Target, the CRISPR type III-B/RAMP module-associated protein Cmr5 from Chloroflexota: MSTRQTQEQERAAQAWKDVRDDVKGKKEFASEYKALAASAPADIQTNGLGQTLAFWLSKGKGEHKTLYRHLSTWVVQKMGQGDDLLRWITQTDSTRYRQATVESLAFLGWLKRFAQAEL

Starting design, a 94-residue minibinder: NYFKLLKELFSKVGKIVKDSKDAKEAIKKIKKLFEDFIKEHEDELDDDEKKFLKKFTSPSFEKVFKKQYDEAKELAEKGSDDAALYLIVVVVNN

Predicted starting complex, target first:
């Protein structure tokens, strides 16, 4: 109970900083980030974490790169190695991959909430 | 639809890496695959999408992929075509 509350508070605090510092106030970019963040959990659940991340990197647009950086930085810091989420999951086992998916969805829930509230 | 086209394209990259006998063969097939794909879908791709895809046809890709070939091949052979692809996407994107 309390350990889960602490983890959610950390997720929320970082997600708020990410949206406030990197997205808020940037007009059309913010609108595109908001839309992407809204669809991201479903995309991961439908296509898997790795496929979704590869797609974001291949679009090359600012909002995809920014969302990738927000998610990658958070998840790697929490449970990974190196400095890149997609690279790390290529070398991890299925247990760690599933855990990364769960953490990604939990963090994206907060990014989506703050994007909807502030953008 | 770019996501759908990419998914199909990316599955072919993984198969090329798995089935090729060396880096030179894999590079040749990947370059041709991406050149043909760009030509076939030119009017469906925006400038940023083309810019990304053209990275796979460049001399800098050949140089980087050569260094990563053994790792990509090992990943493909261990049972996930996706893992080899993800390594290549990361390498190309950096």
């Amino acid at each position: 109970m309390s350990t889960r509350q602490t983890q959610e508070q950390e997720r929320a605090a970082q997600a708020w900083k990410d949206v406030r510092d990197d997205v808020k106030g940037k007009k059309e970019f913010a609108s595109e980030y908001k839309a992407l963040a809204a669809s991201a959990p479903a995309d991961i659940q439908t296509n898997g974490l790795g496929q979704t991340l590869a797609f974001w990197l291949s679009k090359g647009k600012g909002e995809h790169k920014t969302l990738y950086r927000h998610l990658s930085t958070w998840v790697v810091q929490k449970m990974g190695q190196g400095d890149d989420l997609l690279r790390w999951i290529t070398q991890t086992d299925s247990t760690r991959y599933r855990q990364a998916t769960v953490e990604s969805l939990a963090f994206l829930g907060w990014l989506k909430r703050f994007a909807q509230a502030e953008l | 639809n770019y996501f759908k086209l990419l998914k199909e394209l990316f599955s072919k990259v993984g198969k090329i890496v798995k089935d090729s006998k060396d880096a030179k063969e894999a590079i040749k097939k990947i370059k041709k695959l991406f050149e043909d794909f760009i030509k076939e879908h030119e009017d469906e791709l925006d400038d940023d999408e083309k810019k990304f895809l053209k990275k796979f046809t460049s001399p800098s890709f050949e140089k980087v992929f050569k260094k990563q070939y053994d790792e990509a091949k090992e990943l493909a052979e261990k049972g996930s075509d996706d893992a080899a692809l993800y390594l290549i996407v990361v390498v190309v994107n950096n």

The site is largely helical. The binder's helix 1 meets target N47, F55 and S58, helix 3 meets S58 and K59, and helices 4 and 5 cover a patch including Q51, A54, L57, L86 and T90. Every structure here is a model, and every outcome is a prediction from it, not a measurement. All replacements are in the binder, and the parent sequence is the best design so far.

## Candidate 1

Problem: I88, in helix 5, has no stable target contact. What does I88V do?

Solution: Computed binding goes up, and I88V is kept. V88 packs against target A54 and L57; the smaller side chain may let the helix settle closer. Helix 1 gains contacts with target D43, N47 and A54, while helix 4 loses some.

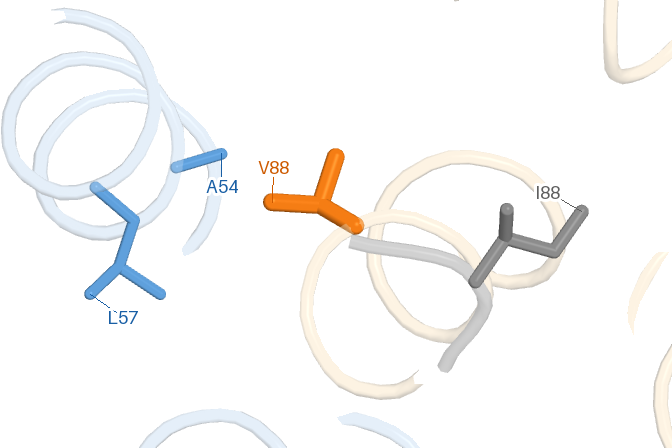
I88V with target A54 and L57, showing the old side chain in gray, the new in orange and target residues in blue. Dashes in these pictures mark polar contacts in a single prediction; the text follows the consensus of the predictions, so the two can differ.

## Candidate 2

Problem: L75 in helix 4 grazes target T90, and V92 in helix 5 grazes L57. What about L75Y + V92R?

Solution: Computed binding goes down sharply. Y75 reaches target T90 and Q91, while R92 lies against L57 and Y68 and forms a salt bridge with D84. These added contacts do not explain the loss.

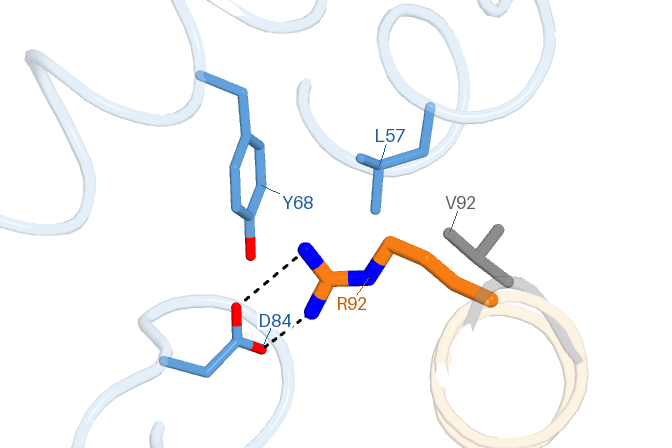
V92R with target L57, Y68 and D84.

## Candidate 3

Problem: D48 in helix 3 brushes target S58, K59 and K61, and L75 brushes T90. How does D48F + L75I fare?

Solution: It is expected to hurt. F48 packs on target G60 and K61, I75 remains peripheral, and binder D81 loses its hydrogen bond to target Q51. Removing a negative charge near lysines may contribute.

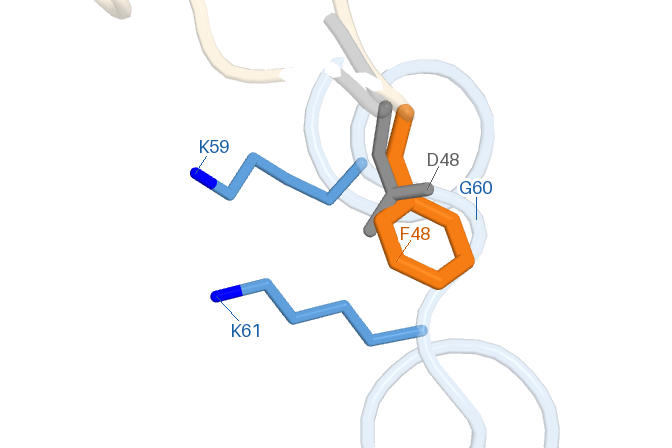
D48F with target K59, G60 and K61.

## Candidate 4

Problem: F3 in helix 1 rests on target D43, N47, Q51, T52 and F55; V90 in helix 5 skims R87. What follows from F3M + V90I?

Solution: Computed binding holds about level, so the parent sequence stays. M3 keeps target D43, N47 and F55, I90 makes no lasting contact, and binder K7 loses its hydrogen bond to target N47. Flexible, nonpolar methionine seems a passable substitute for the ring.

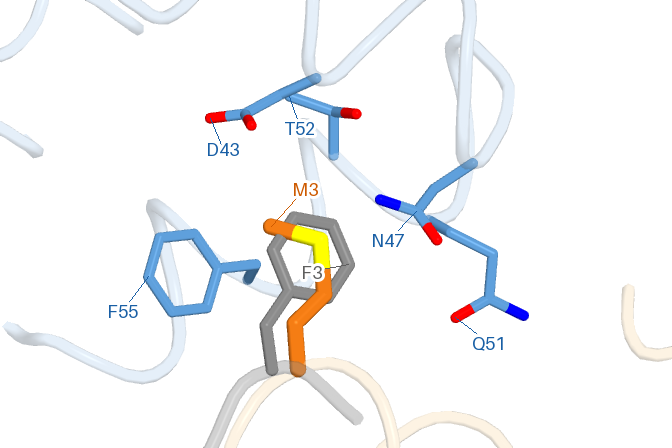
F3M with target D43, N47, Q51, T52 and F55.

## Candidate 5

Problem: K7 in helix 1 hydrogen-bonds to target N47, and D81 in helix 5 to Q51. What does K7F + D81Y do?

Solution: The pair is expected to hurt badly. F7 packs on target Q51 and Y81 on T90, while binder Y2, F3 and E49 lose contacts. Bulky rings in place of polar side chains may displace the binder.

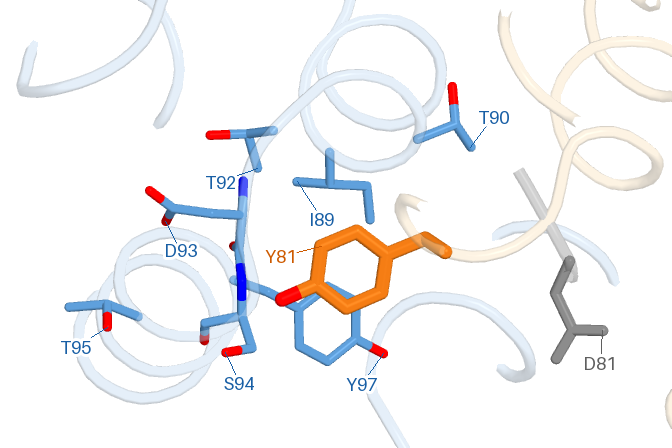
D81Y, with the old binder overlaid on the new pose, near target I89, T90 and Y97.

## Candidate 6

Problem: Y2 in helix 1 packs on target F55, S58 and K59 and hydrogen-bonds to S58. E49 in helix 3 forms a salt bridge with target K59. What about Y2R + E49A?

Solution: Computed binding goes far down, and no reliable pose emerges. Losing an aromatic ring and an acid while adding positive charge beside target K59 is a plausible cause.

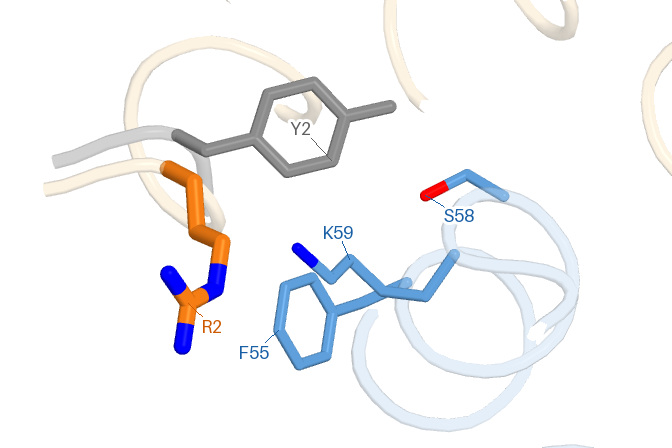
Y2R, overlaid on the parent's pose, with target F55, S58 and K59.

## Candidate 7

Problem: F10 in helix 1 packs on target A54, and D82 in helix 5 just reaches T90. How does F10I + D82F fare?

Solution: It is expected to help, and both replacements join the parent sequence. I10 only grazes target A54, but F82 packs on T90 and Y97, and binder K78 gains hydrogen bonds to the target backbone at T90 and T92. The ring probably suits this surface better than an acid, though neither replacement is tested alone.

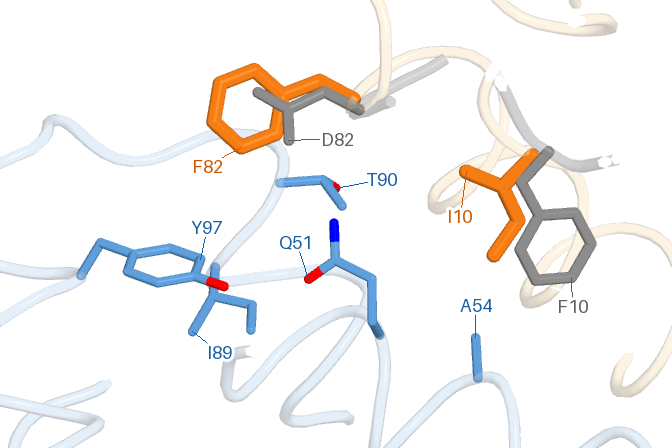
D82F + F10I with target Q51, A54, I89, T90 and Y97.

## Candidate 8

Problem: L6 in helix 1 leans on target F55, while K7 packs on N47 and Q51 and hydrogen-bonds to N47. What follows from L6P + K7M?

Solution: A steep drop in computed binding leaves the binder's placement uncertain. Proline lacks a backbone NH and may disrupt helix 1, and methionine cannot reproduce lysine's hydrogen bond.

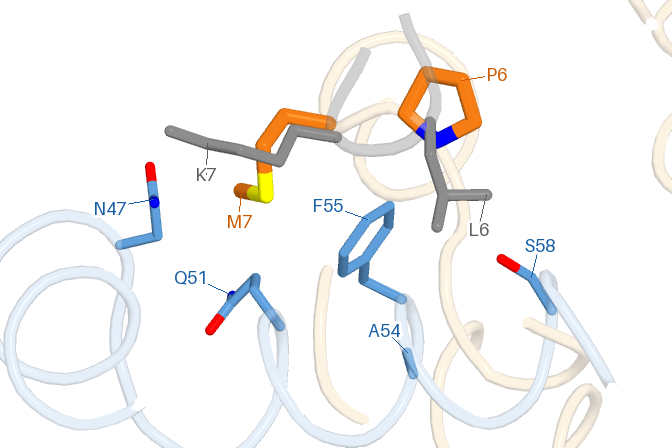
K7M + L6P, overlaid on the parent's pose, with target N47, Q51, A54, F55 and S58.

## Candidate 9

Problem: F3 spans its patch from target D43 to F55, and L85 in helix 5 sits on target G50. What does F3L + L85I do?

Solution: Computed binding goes down heavily. L3 loses target Q51 and T52, but so does M3 in candidate 4, at no evident cost. I85 touches target G50, L86 and T90, while binder K7, F82 and V88 lose contacts. Side-chain shape may be disturbing the fit at either position.

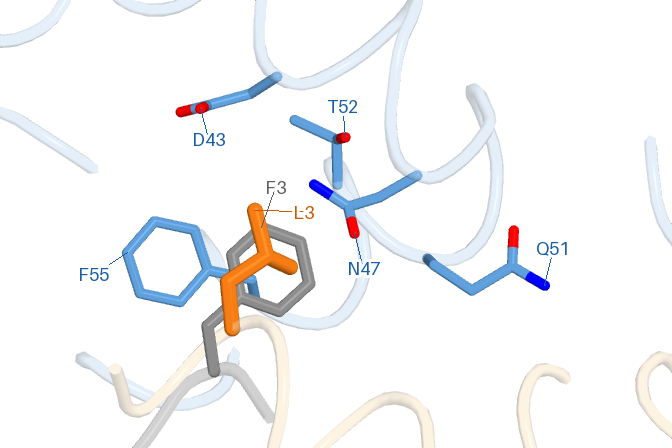
F3L with target D43, N47, Q51, T52 and F55.

## Candidate 10

Problem: Neither F37 in helix 2 nor A84 in helix 5 steadily touches the target. What about F37L + A84G?

Solution: Computed binding goes up, and both are carried forward. The new residues also lack stable target contacts, so the interface offers no explanation. The binder's own packing may have adjusted.

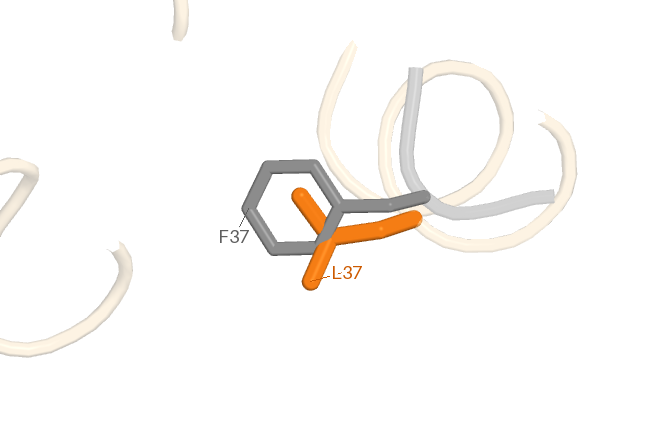
F37L, with no target residue close enough to draw.

## Candidate 11

Problem: F52 in helix 3 packs against target S58, and Y86 in helix 5 now only skims R87, T90 and Q91. How does F52H + Y86N fare?

Solution: It is expected to hurt greatly, and the model finds no convincing pose. Both positions become more polar, which could weaken packing at the interface or within the binder.

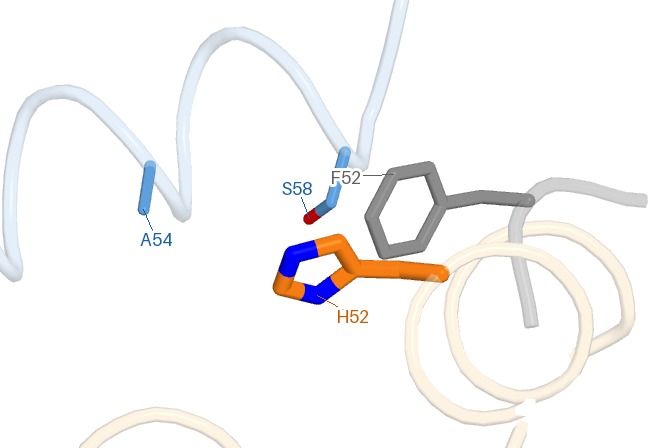
F52H with target A54 and S58.

## Candidate 12

Problem: F3 covers target N47, F55 and their neighbors, and F52 meets target S58. What follows from F3L + F52N?

Solution: Computed binding falls a long way, with no dependable pose. Small, polar asparagine probably cannot fill the space of F52, although F3L may share the blame.

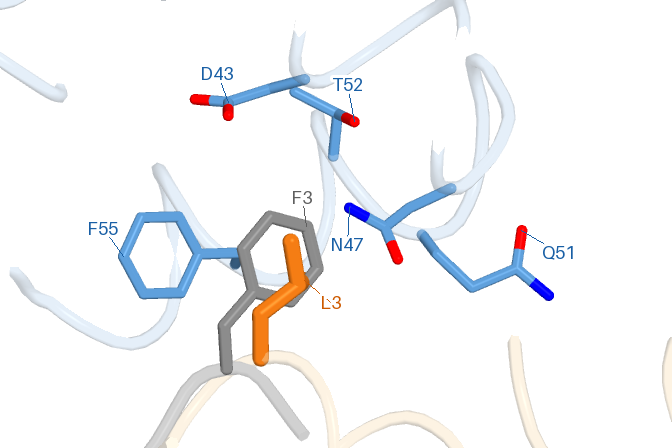
F3L with target D43, N47, Q51, T52 and F55.

## Candidate 13

Problem: K7 contacts target N47 and Q51, and E49 pairs with target K59. What does K7Y + E49K do?

Solution: Computed binding goes down markedly, and the pose is unresolved. K49 would turn attraction to target K59 into repulsion, and Y7 may crowd its polar neighbors.

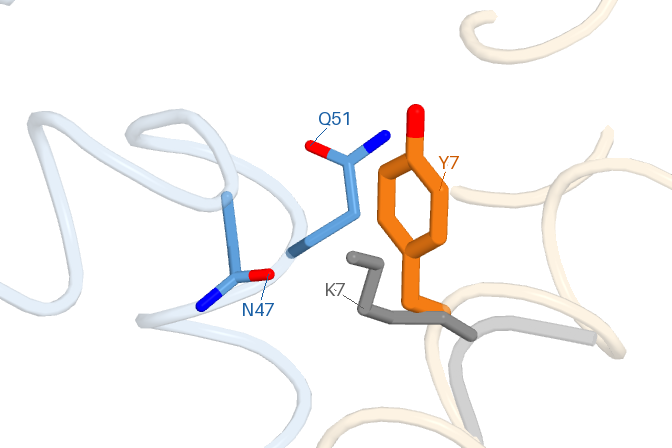
K7Y with target N47 and Q51.

## Candidate 14

Problem: F3 lies across target D43, N47, Q51, T52 and F55, while K66 in helix 4 has no regular target partner. What about F3M + K66S?

Solution: Little change is expected, and the parent sequence stands. M3 again keeps target D43, N47 and F55, and S66 stays off the interface. Binder K7 lets go of target N47, perhaps offset by binder L6 reaching target A54 and binder L85 reaching target Q51.

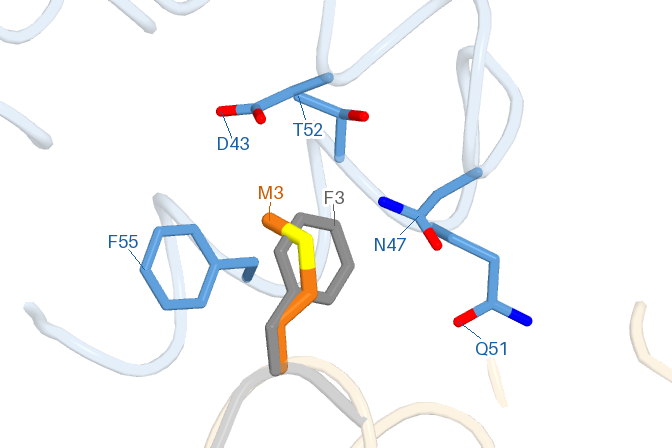
F3M with target D43, N47, Q51, T52 and F55.

## Candidate 15

Problem: E35 in helix 2 has no stable target contact. How does E35I fare?

Solution: Computed binding is essentially unchanged, and E35I is not kept. I35 also stays clear of the target, which likely explains why the lost charge matters little.

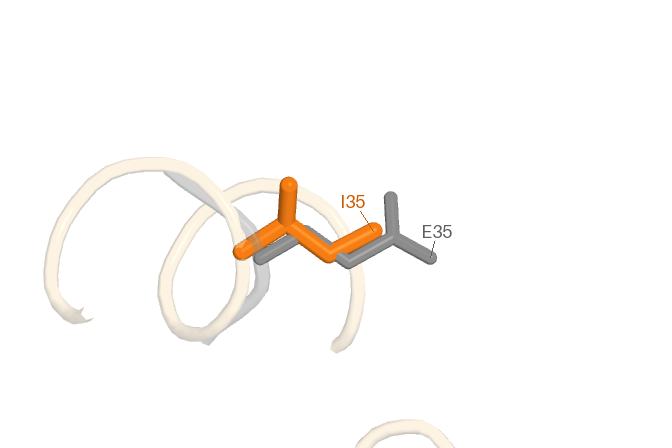
E35I, with no target residue close enough to draw.

## Candidate 16

Problem: S80, in a loop, makes no lasting target contact, and D81 hydrogen-bonds to target Q51. What follows from S80P + D81N?

Solution: The pair is expected neither to help nor to hurt, and is set aside. P80 remains off the interface, N81 only brushes target Q51, and binder F82 and V88 lose target Y97 and L57, respectively. The hydrogen bond appears dispensable here.

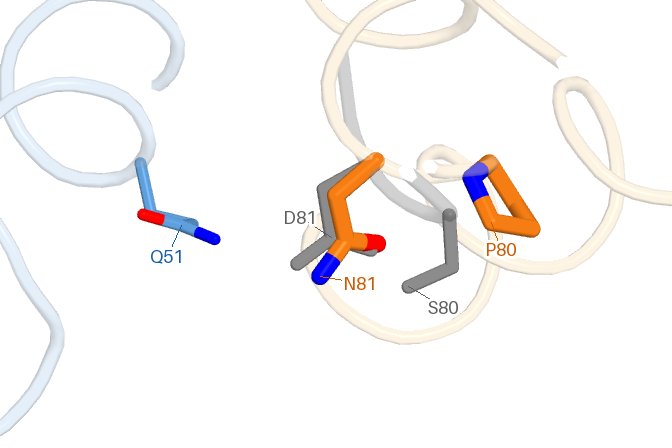
D81N + S80P with target Q51.

## Candidate 17

Problem: F52 packs against target S58. What does F52E do?

Solution: This single replacement is expected to hurt severely, and no trustworthy pose remains. Together with the histidine and asparagine variants, it suggests that position 52 needs nonpolar bulk, possibly to support the binder's fold as well.

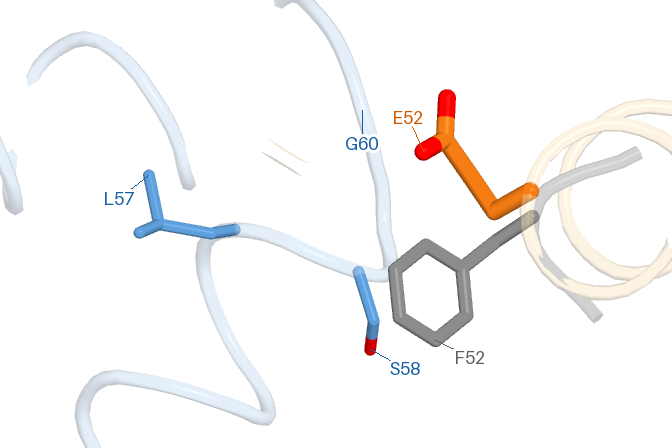
F52E with target L57, S58 and G60.

## Candidate 18

Problem: F3 packs from target D43 to F55, and F52 on target S58. What about F3L + F52E?

Solution: Computed binding again goes far down, without a settled pose. F52E is enough to cause such a loss, and F3L does not rescue it.

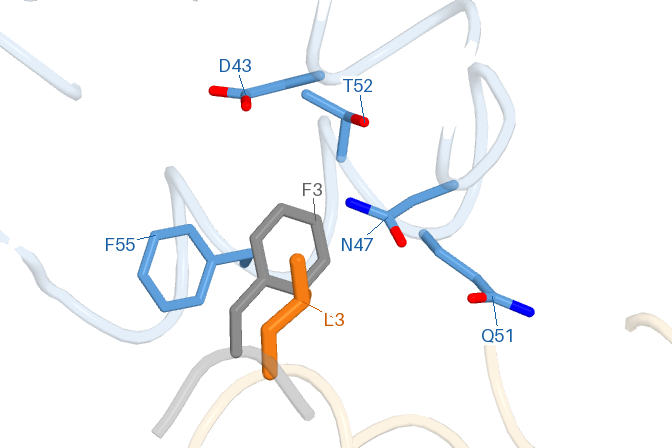
F3L with target D43, N47, Q51, T52 and F55.

## What the target wants

The best design is candidate 10, carrying F10I + F37L + D82F + A84G + I88V, with predicted binding far above the start and a confidently modeled interface: NYFKLLKELISKVGKIVKDSKDAKEAIKKIKKLFEDLIKEHEDELDDDEKKFLKKFTSPSFEKVFKKQYDEAKELAEKGSDFAGLYLVVVVVNN

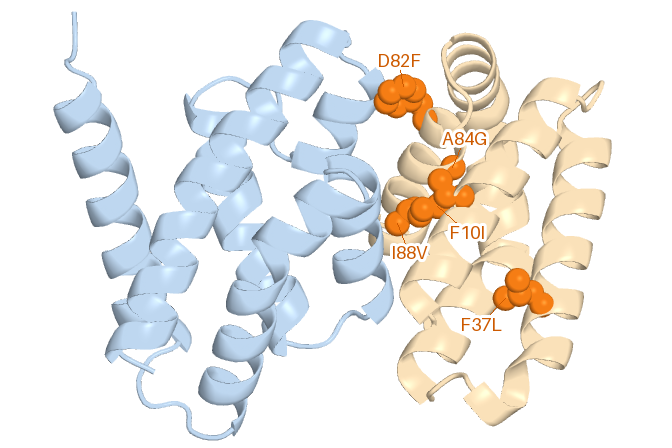
The final complex, with the target pale blue, the binder pale orange and side chains that differ from the start as orange spheres.

The predictions favor nonpolar packing edged by polar contacts. In helix 1, binder Y2, F3 and L6 gather around target F55, with methionine tolerated at position 3, and binder K7 meets target N47 and Q51. In helix 3, they favor binder F52 against target S58, and acids at 46, 48 and 49 near target K59 and K61. In helix 5, they favor an aromatic at 82 against target T90 and Y97, leucine at 85 over target G50 and L86, and compact valines at 88, 89 and 92 along target A54, L57 and L86.

The clearest thing to avoid is a charged or polar residue at binder position 52. Candidates with leucine at 3, proline at 6, rings at 7 or 81, arginine at 2 or 92, or no acid at 49 also have much weaker computed binding, though each carries another replacement. Extra contacts alone do not guarantee a better prediction.